# Substitutions in a nanobody modeled against a DUF6873 protein

The target was a DUF6873 domain-containing protein from Clostridia, and the sequence used may represent just one of its domains. The site consisted mostly of loops, together with part of a helix and a strand, and it mixed aromatic, proline and polar side chains.

Target sequence: MKHCLVDSRISEVELKELYKLGIEAVLCPKCQNLYDAISSHPDIQVFQLNKNHLIVQNQLDDHLLKKLKSLGKKISFSTNSLSNKYPHDIILNCFILGELFIHNIKYSDSKIVELLPENTRKIHVNQGYSKCSTAIVNDKAVITSDPSIAKALSIEKVDVLYLPPGDIILEGMNYGFIGGSCGLLDSKNIAFFGNLDKYIYGREVKAFLKKHKLSWHSLSNGKLIDRGSILML

Starting nanobody (VHH, 118 residues): QVQLQESGGGLVQAGGSLRLSCAGSGRTFSELNMAWFRQAPGKEREFVSSISGGDGSTVYRDSVKGRFTIARDNAANAVYLQMNSLKPEDTAVYYCAAPAPSERRFYWGQGTQVTVSS

Here is the predicted structure of the unmutated complex.
């Protein structure tokens, strides 16, 4: 049974669909220092440096910390604490794409920069919600709602599908992010919190996923919801 | 809070040009991504173009590439859409928008009508 880290507010329907895919959910609990909408989002509280090594916010819930260690993960702690004021909520909201590291470099937590492999190329983008804004399809393909990310990755010869923001639920807010509405399960499978048939750009997403030979899985039949992605452990 | 006001719409013959303006107030635009959307009668609102805060990177809907140009003037708190080689299918209400991720908000203007006659 594979494990993933997901927002603790995940529904029973979504959990059941993950279980059918052979995936047991590990729940990311609320962080009291974050505002409610993102307080349980894994892409805010955790950065995956590689398959076996996680950099986590320095006040991570003790039960989650123990669970991650029991799954064999090496844990490093962020230097700075999360808070509910930008940019302190996005210090871990970075992503790796092959040998590229993408973030607003001014705001990346220093523990991440310290632990990046020497051959990593840091790609500065203006968007601090970098992982939130970006659905990773593979090391050479992404979907993003941010023009700065789209431009930077196109220069690096990444295949980029730009989709405008909007039409994704984030409870209590005007909209959620595309990157937080889904997560890669493996090299051939991606799951969405919701159904692409209920997304205004669903056809474009399906075409892009087919182009890159990915199958997609709807964890529910509703509109897309930003739950801070799915992190395969 | 951000308030957006579009202007520059009107009636124009096919092949003609218009320049839309979007004036903002309430805060500095330089950090915000800005976008144009449009909505034709009986159709859903669709993306036209966007320009990033900071570095000014642009994105265009395929059907308008080469004909439309988005630009910003941060000193004037304004964004513009230069529309050349207009076609009847460009007829729509054009909306200026500002997604503000740090506020989890999507700001919209009131819209300006563009009508392209054949």
């Amino acid at each position: 049974m594979k494990h993933c880290l997901v927002d603790s507010r995940i529904s029973e329907v979504e959990l059941k669909e993950l279980y059918k895919l052979g995936i047991e959910a590990v729940l990311c609990p609320k962080c009291q220092n974050l505002y409610d909408a993102i307080s349980s989002h894994p892409d805010i509280q955790v950065f995956q440096l590689n398959k076996n090594h996680l950099i986590v916010q320095n006040q991570l819930d003790d039960h989650l910390l123990k669970k991650l260690k029991s799954l064999g993960k090496k844990i490093s702690f962020s230097t700075n604490s999360l808070s509910n004021k930008y940019p302190h909520d996005i210090i871990l909201n970075c992503f790796i794409l092959g040998e590229l590291f993408i973030h607003n470099i001014k705001y990346s937590d220093s523990k991440i920069v310290e632990l990046l492999p020497e051959n990593t190329r840091k790609i500065h983008v203006n968007q601090g919600y970098s992982k939130c804004s970006t659905a990773i399809v593979n090391d050479k393909a992404v979907i993003t709602s941010d023009p700065s990310i789209a431009k930077a990755l196109s220069i690096e010869k990444v295949d980029v599908l730009y989709l405008p923001p909007g039409d994704i639920i984030l409870e209590g807010m005007n909209y959620g992010f595309i990157g937080g509405s889904c997560g890669l399960l493996d090299s051939k499978n991606i799951a969405f919190f919701g159904n692409l048939d209920k997304y205004i750009y669903g056809r474009e997403v399906k075409a892009f996923l087919k182009k890159h030979k990915l199958s997609w899985h709807s964890l529910s039949n509703g509109k897309l919801i930003d739950r801070g992605s799915i992190l395969m452990l | 809070q951000v308030q957006l006001q579009e202007s520059g719409g009107g009636l124009v013959q096919a092949g003609g040009s218009l320049r839309l303006s979007c004036a903002g107030s309430g805060r500095t635009f330089s950090e915000l991504n800005m976008a144009w959307f449009r909505q034709a009668p009986g159709k859903e609102r669709e993306f036209v173009s966007s320009i990033s805060g900071g570095d000014g990177s642009t994105v265009y809907r395929d059907s308008v590439k080469g004909r439309f140009t988005i630009a910003r003037d941060n000193a004037a708190n304004a964004v513009y859409l230069q529309m050349n080689s207009l076609k009847p299918e460009d007829t729509a209400v054009y909306y200026c928008a500002a997604p503000a991720p740090s506020e989890r908000r999507f700001y919209w203007g009131q819209g300006t009508q563009v009508t392209v006659s054949s």

All structures here were computed, so every effect on binding is a prediction rather than a measurement. Numbering runs sequentially along each chain and follows no antibody scheme.

In the starting model, the nanobody's CDR1 and CDR2 met the target around D146, P147 and Y162, with framework residues F37 and F47 resting on target P164. CDR3 reached across target Y86, Y129, P165 and M173 to F177. Each mutant was built from, and compared with, the best design so far, called the parent sequence.

## N33K and P99F

The N33K/P99F mutant was a much poorer predicted binder and was discarded. In the parent, CDR1 residue N33 hydrogen-bonded to target D146, and CDR3 residue P99 lay against target P165. Lysine might seem a natural partner for aspartate, but the mutant could not be placed reliably on the target. Both new side chains were larger, so crowding at either position was plausible.

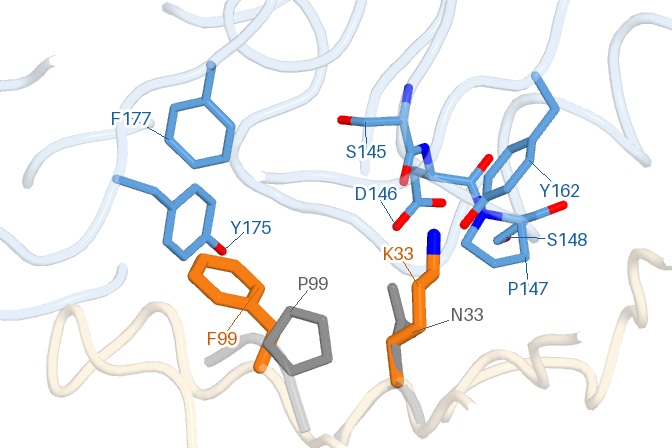
N33K and P99F overlaid on the parent's pose near target D146, P147 and Y175, with old side chains gray, new ones orange and target residues blue. Dashes in these pictures mark polar contacts in a single prediction; the text follows the consensus of the predictions, so the two can differ.

## P101S

On its own, P101S was predicted to be strongly beneficial. The CDR3 proline had leaned on target Y129 and F177. Serine gave up Y129, kept F177 and added a hydrogen bond to target Q127. A small hydroxyl group probably suited this polar neighbor, and removing the proline may also have relaxed the loop. This mutant became the parent sequence.

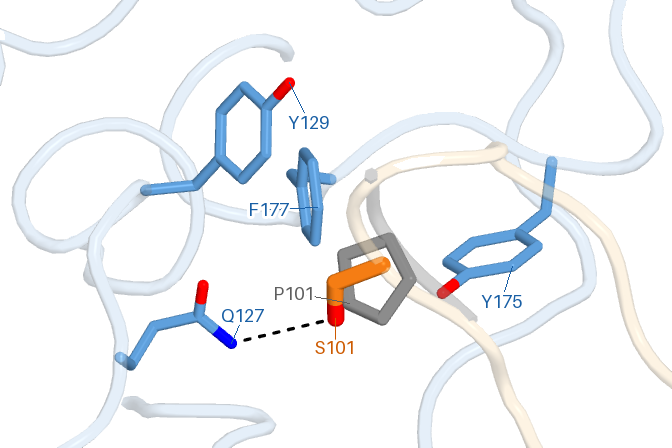
P101S with target Q127, Y129, Y175 and F177.

## P99D and E103G

Combining P99D with E103G gave a better predicted binder, and both were carried forward. Where proline had rested on target P165, aspartate hydrogen-bonded to target Y175, and nanobody R104 also settled against that ring. Position 103 only grazed target M173, whether as glutamate or glycine. A carboxylate is a good partner for a tyrosine hydroxyl, but the gain could not be assigned to either substitution alone.

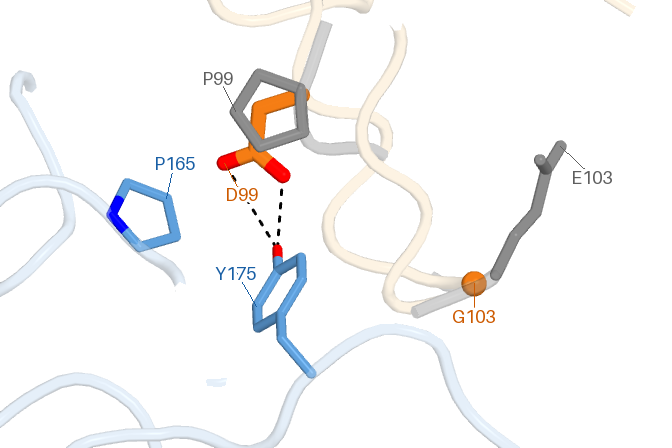
P99D and E103G with target P165 and Y175.

## S52T, D99E and S101T

Together, S52T, D99E and S101T were predicted to be highly deleterious, and the parent was retained. CDR2 residue S52 had sat against target P147 and S148, while D99 and S101 hydrogen-bonded to target Y175 and Q127. Each substitution added just one carbon, yet no dependable binding mode emerged, leaving no new contacts to show which was responsible.

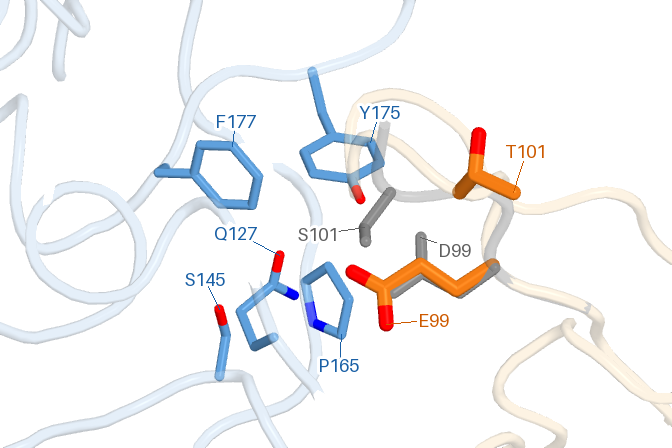
S101T and D99E superimposed on the parent's pose near target Q127, P165, Y175 and F177.

## G53W, V59Y and G103D

The mutant carrying G53W, V59Y and G103D was a far poorer predicted binder and was dropped. W53 kept the backbone hydrogen bond to target N126 and added side-chain contact there. Y59 stayed on target Y162 but traded P147 for A150 and K151, while D103 hardly engaged M173.

Nanobody S50 picked up target P147, but S52 lost it, D55 lost its hydrogen bond to target S148, and S57 left target K151. The bulky rings may have shifted CDR2 off the helix.

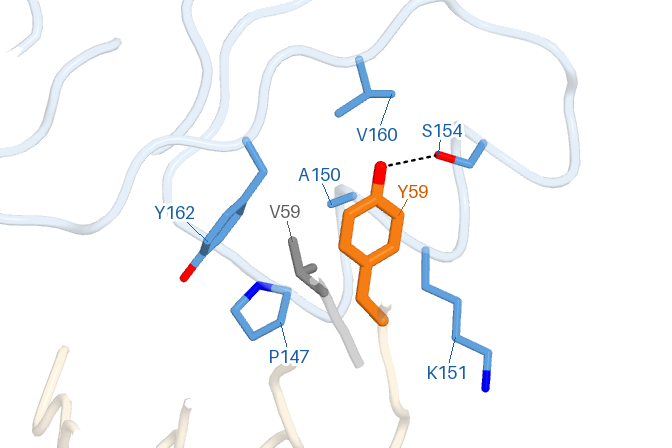
V59Y with target P147, A150, K151 and Y162.

## S52Y and G54E

S52Y with G54E was predicted to be severely deleterious, so neither was kept. The parent's S52 nestled against target P147 and S148, and G54 only brushed target N126. The mutant had no trustworthy placement. Tyrosine may have been too large, or the CDR2 turn may have needed glycine's flexibility.

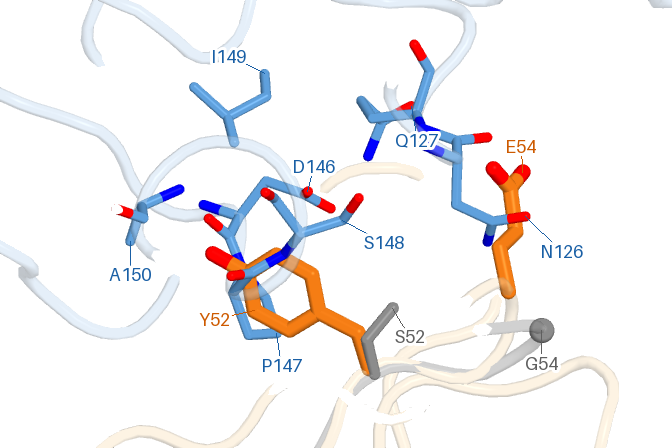
S52Y and G54E laid over the parent's pose near target N126, D146, P147 and S148.

## S52R

S52R alone made a much poorer predicted binder and was rejected. Replacing the serine beside target P147 and S148 was enough to leave the complex without a reliable model. Although target D146 offered an opposite charge nearby, there was probably too little room for arginine.

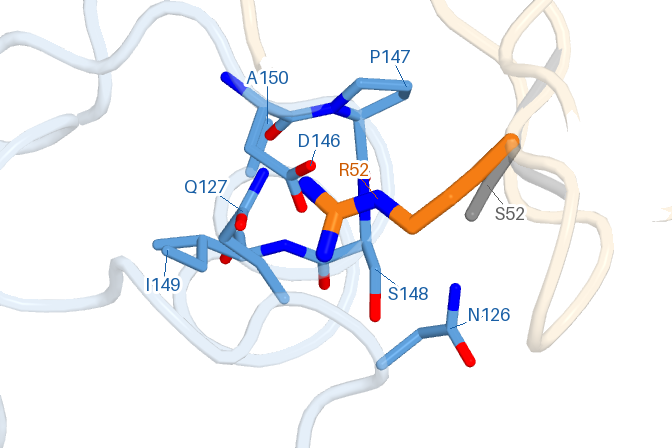
S52R overlaid on the parent's pose near target D146, P147 and S148.

## S50G and G53D

The S50G/G53D pair was predicted to be strongly deleterious and was not adopted. Nanobody S50 had hydrogen-bonded to target Y162, whereas glycine made no persistent contact. D53 retained the backbone hydrogen bond to target N126 and gained a further bond to it. That gain apparently could not offset losing the serine hydroxyl, the flexibility of G53, or both.

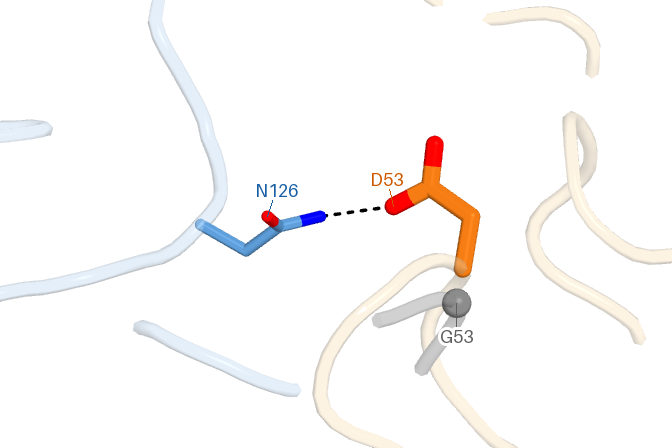
G53D with target N126.

## S52D, G53Y and S101K

With S52D, G53Y and S101K, the nanobody was a far poorer predicted binder, and the parent stood. D52 stayed on target P147 and hydrogen-bonded to N126, but put its negative charge near D146. Y53 touched N126 without the former backbone bond. K101 abandoned target Q127 and F177 for a salt bridge with D146.

Meanwhile, nanobody N33 lost both D146 and P147, and R104 lost a hydrogen bond to target Y35, although S57 gained P147. The salt bridge seemed a poor exchange for the disrupted polar network.

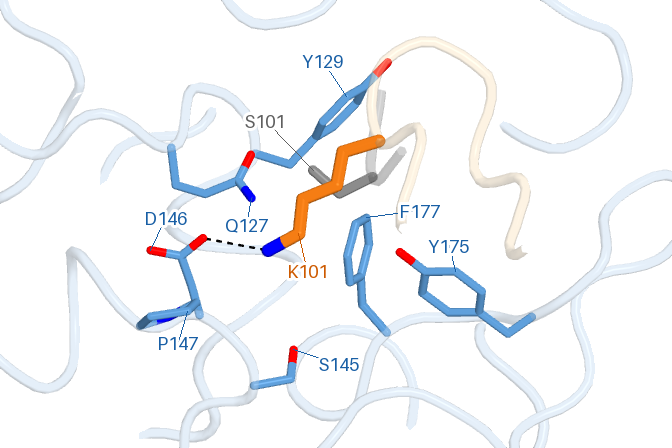
S101K with target Q127, D146, Y175 and F177.

## N33Y

By itself, N33Y was predicted to be highly deleterious and was set aside. Asparagine had hydrogen-bonded to target D146 while lying against P147, and the tyrosine mutant found no convincing position on the target. As with the earlier lysine mutant, this suggested a space suited to a short polar side chain.

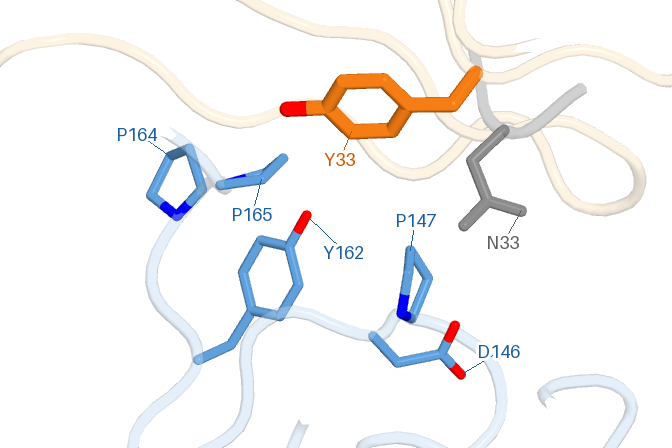
N33Y superimposed on the parent's pose near target D146, P147 and Y162.

## S57A, S102V and F106L

S57A, S102V and F106L together produced a better predicted binder, which became the parent sequence. A57 stayed against target K151 and V102 against target Y86, offering more nonpolar surfaces than the serines had. L106 kept phenylalanine's contact with target P165, and also met Y175 and made a backbone hydrogen bond to N174, as F106 had in the starting model.

Nanobody D99 packed more closely with Y175, while R104 lost its bond to target Y35. Leucine may have let CDR3 seat more snugly, but its effect was not separated from the other two.

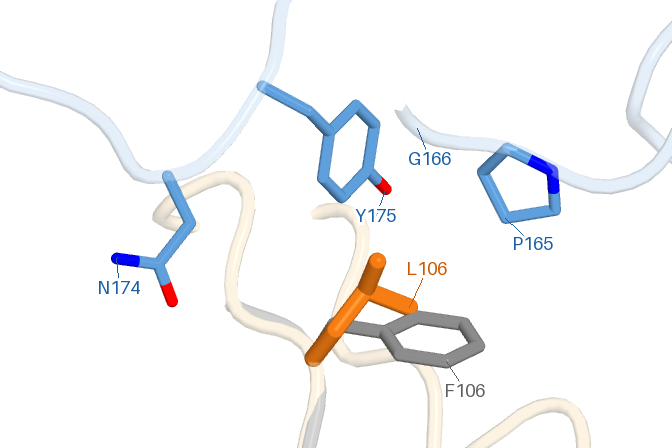
F106L with target P165, G166, N174 and Y175.

## S52A and S101T

S52A plus S101T was predicted to be roughly neutral, leaving the parent in place. Alanine preserved the contacts with target P147 and S148, suggesting that small size mattered more than the hydroxyl at 52. T101 lost the hydrogen bond to target Q127 and only skimmed its surroundings, while R104 regained target Y35. The Q127 bond was therefore not indispensable in this combination.

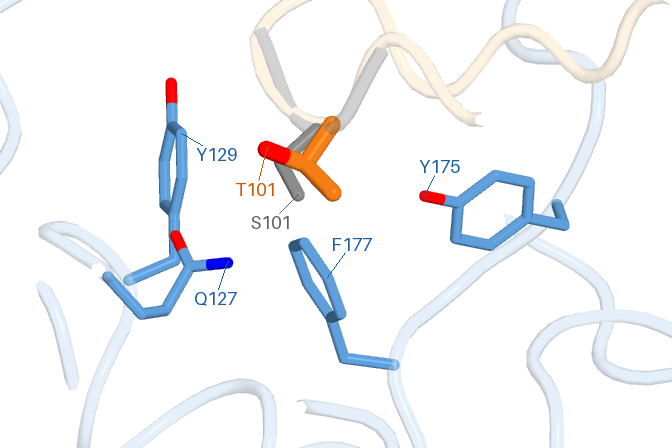
S101T with target Q127, Y129, Y175 and F177.

## D99E, V102W and G103P

The D99E/V102W/G103P mutant was neither a better nor a poorer predicted binder to any clear degree, and it was not kept. E99 reproduced aspartate's contacts with target P165 and Y175, including the hydrogen bond. W102 spread from target Y86 onto Y35 and Y129, and P103 rested on M173. Nanobody A100 gained a backbone bond to Y175, while R104 exchanged its Y129 hydrogen bond for a salt bridge with target D226.

The added contacts brought no clear benefit. Since D99E and S101T had now each appeared in a neutral mutant, S52T became the likeliest cause of their earlier joint setback, though the backgrounds differed.

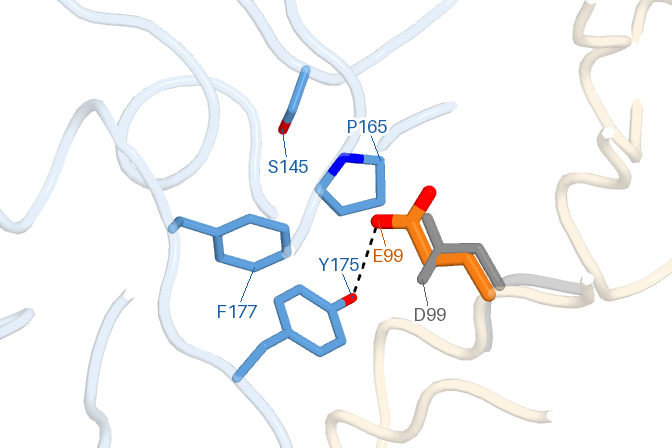
D99E with target S145, P165, Y175 and F177.

## S50D, S101F and V102P

S50D, S101F and V102P were predicted to be strongly deleterious as a set and were discarded. D50 still hydrogen-bonded to target Y162 and added packing there and on P147. F101 lay against target Q127 and Y129 with no hydrogen bond. P102 left target Y86, and nanobody D99 lost target P165. A bulky ring beside a rigid proline may have distorted CDR3, although partly burying D50 could also have been costly.

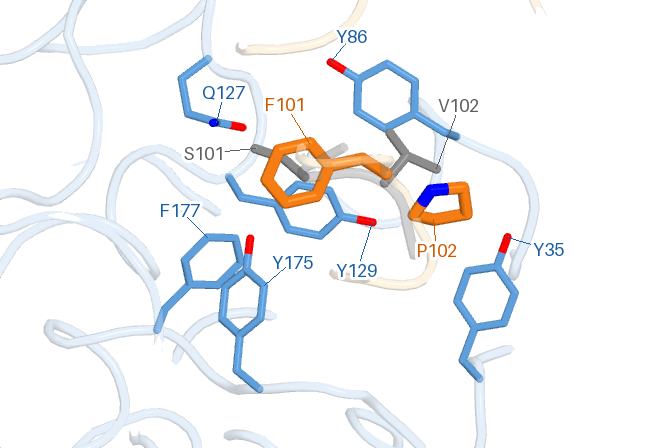
S101F and V102P with target Y35, Y86, Q127 and Y129.

## S52R and V102A

Pairing S52R with V102A yielded a much poorer predicted binder, which was dropped. The parent's S52 touched target P147 and S148, and V102 touched Y86, but the mutant could not be positioned with any certainty. S52R had done this alone before, so little could be learned about alanine at 102.

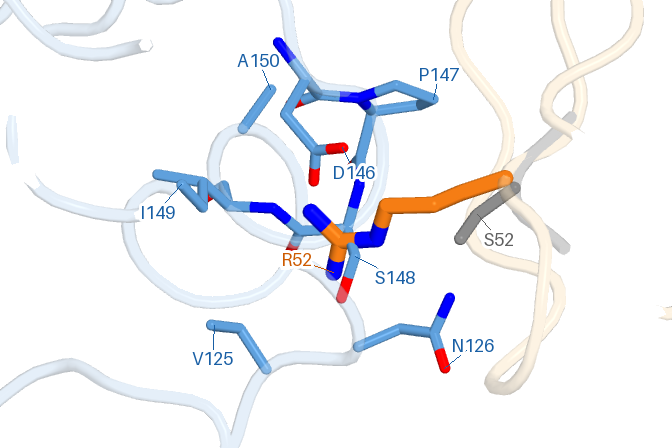
S52R laid over the parent's pose near target N126, D146, P147 and S148.

## S52R, V59F and R104H

The combination of S52R, V59F and R104H was predicted to be severely deleterious, and the parent was kept. V59 had contacted target P147 and Y162. R104 had stretched along target Y129, L170, M173, Y175 and F177, hydrogen-bonding to Y129 and pairing its backbone with N174. Histidine would struggle to span that surface, but S52R could by itself account for the lack of a credible complex.

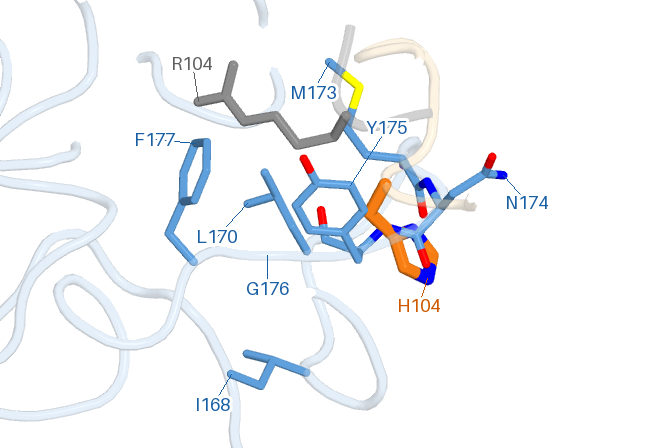
R104H overlaid on the parent's pose near target L170, M173, N174, Y175 and F177.

## A57Q

A57Q was predicted to be essentially neutral and was not carried forward. Glutamine kept alanine's contact with target K151 and extended to S148, while nanobody R104 recovered its hydrogen bond to target Y35. This part of CDR2 seemed to have room for a longer side chain without rewarding it.

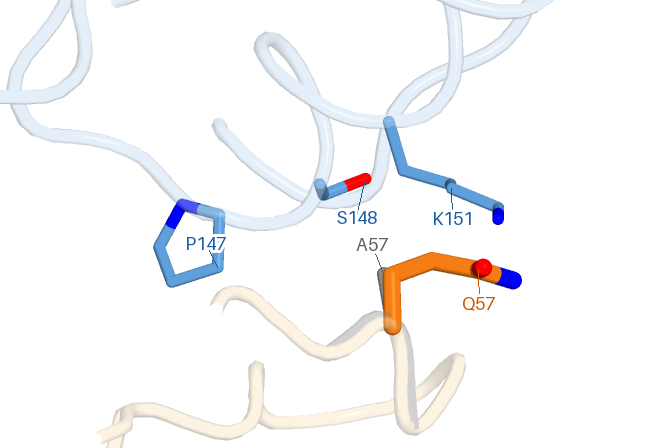
A57Q with target P147, S148 and K151.

## The overall best design

The best design carried S57A, P99D, P101S, S102V, E103G and F106L. It was a much better predicted binder than the starting nanobody, and its interface was modeled with confidence.

Final sequence: QVQLQESGGGLVQAGGSLRLSCAGSGRTFSELNMAWFRQAPGKEREFVSSISGGDGATVYRDSVKGRFTIARDNAANAVYLQMNSLKPEDTAVYYCAADASVGRRLYWGQGTQVTVSS

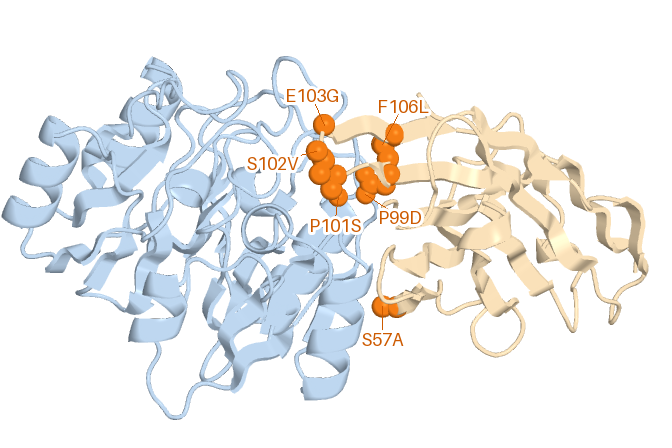
The final complex, with the target pale blue, the nanobody pale orange and side chains that differ from the start shown as orange spheres.

## What the predictions favored

Around target D146, P147 and S148, the predictions favored compact nanobody side chains: asparagine at 33 and serine or alanine at 52. The best design also kept S50 bonded to target Y162, G53 to N126 and D55 to S148, with V59, F37 and F47 covering the P147, Y162 and P164 surface. Position 57 accepted either alanine or glutamine.

In CDR3, the clearest gain came from serine in place of proline at 101, beside target Q127. The favored combinations put an acidic residue at 99 next to target Y175, a hydrophobic one at 102 against Y86, and leucine at 106 against P165. R104 lay along the target's aromatic patch and, with R105 and L106, hydrogen-bonded to N174, although its importance was never tested alone.

The clearest things to avoid were tyrosine at 33 and arginine at 52. Replacing S50 or G53, enlarging V59, or putting a large residue at 101 also fared badly, but only in combinations. Overall, the models favored a close fit with well-placed polar groups over extra bulk or new charge pairs.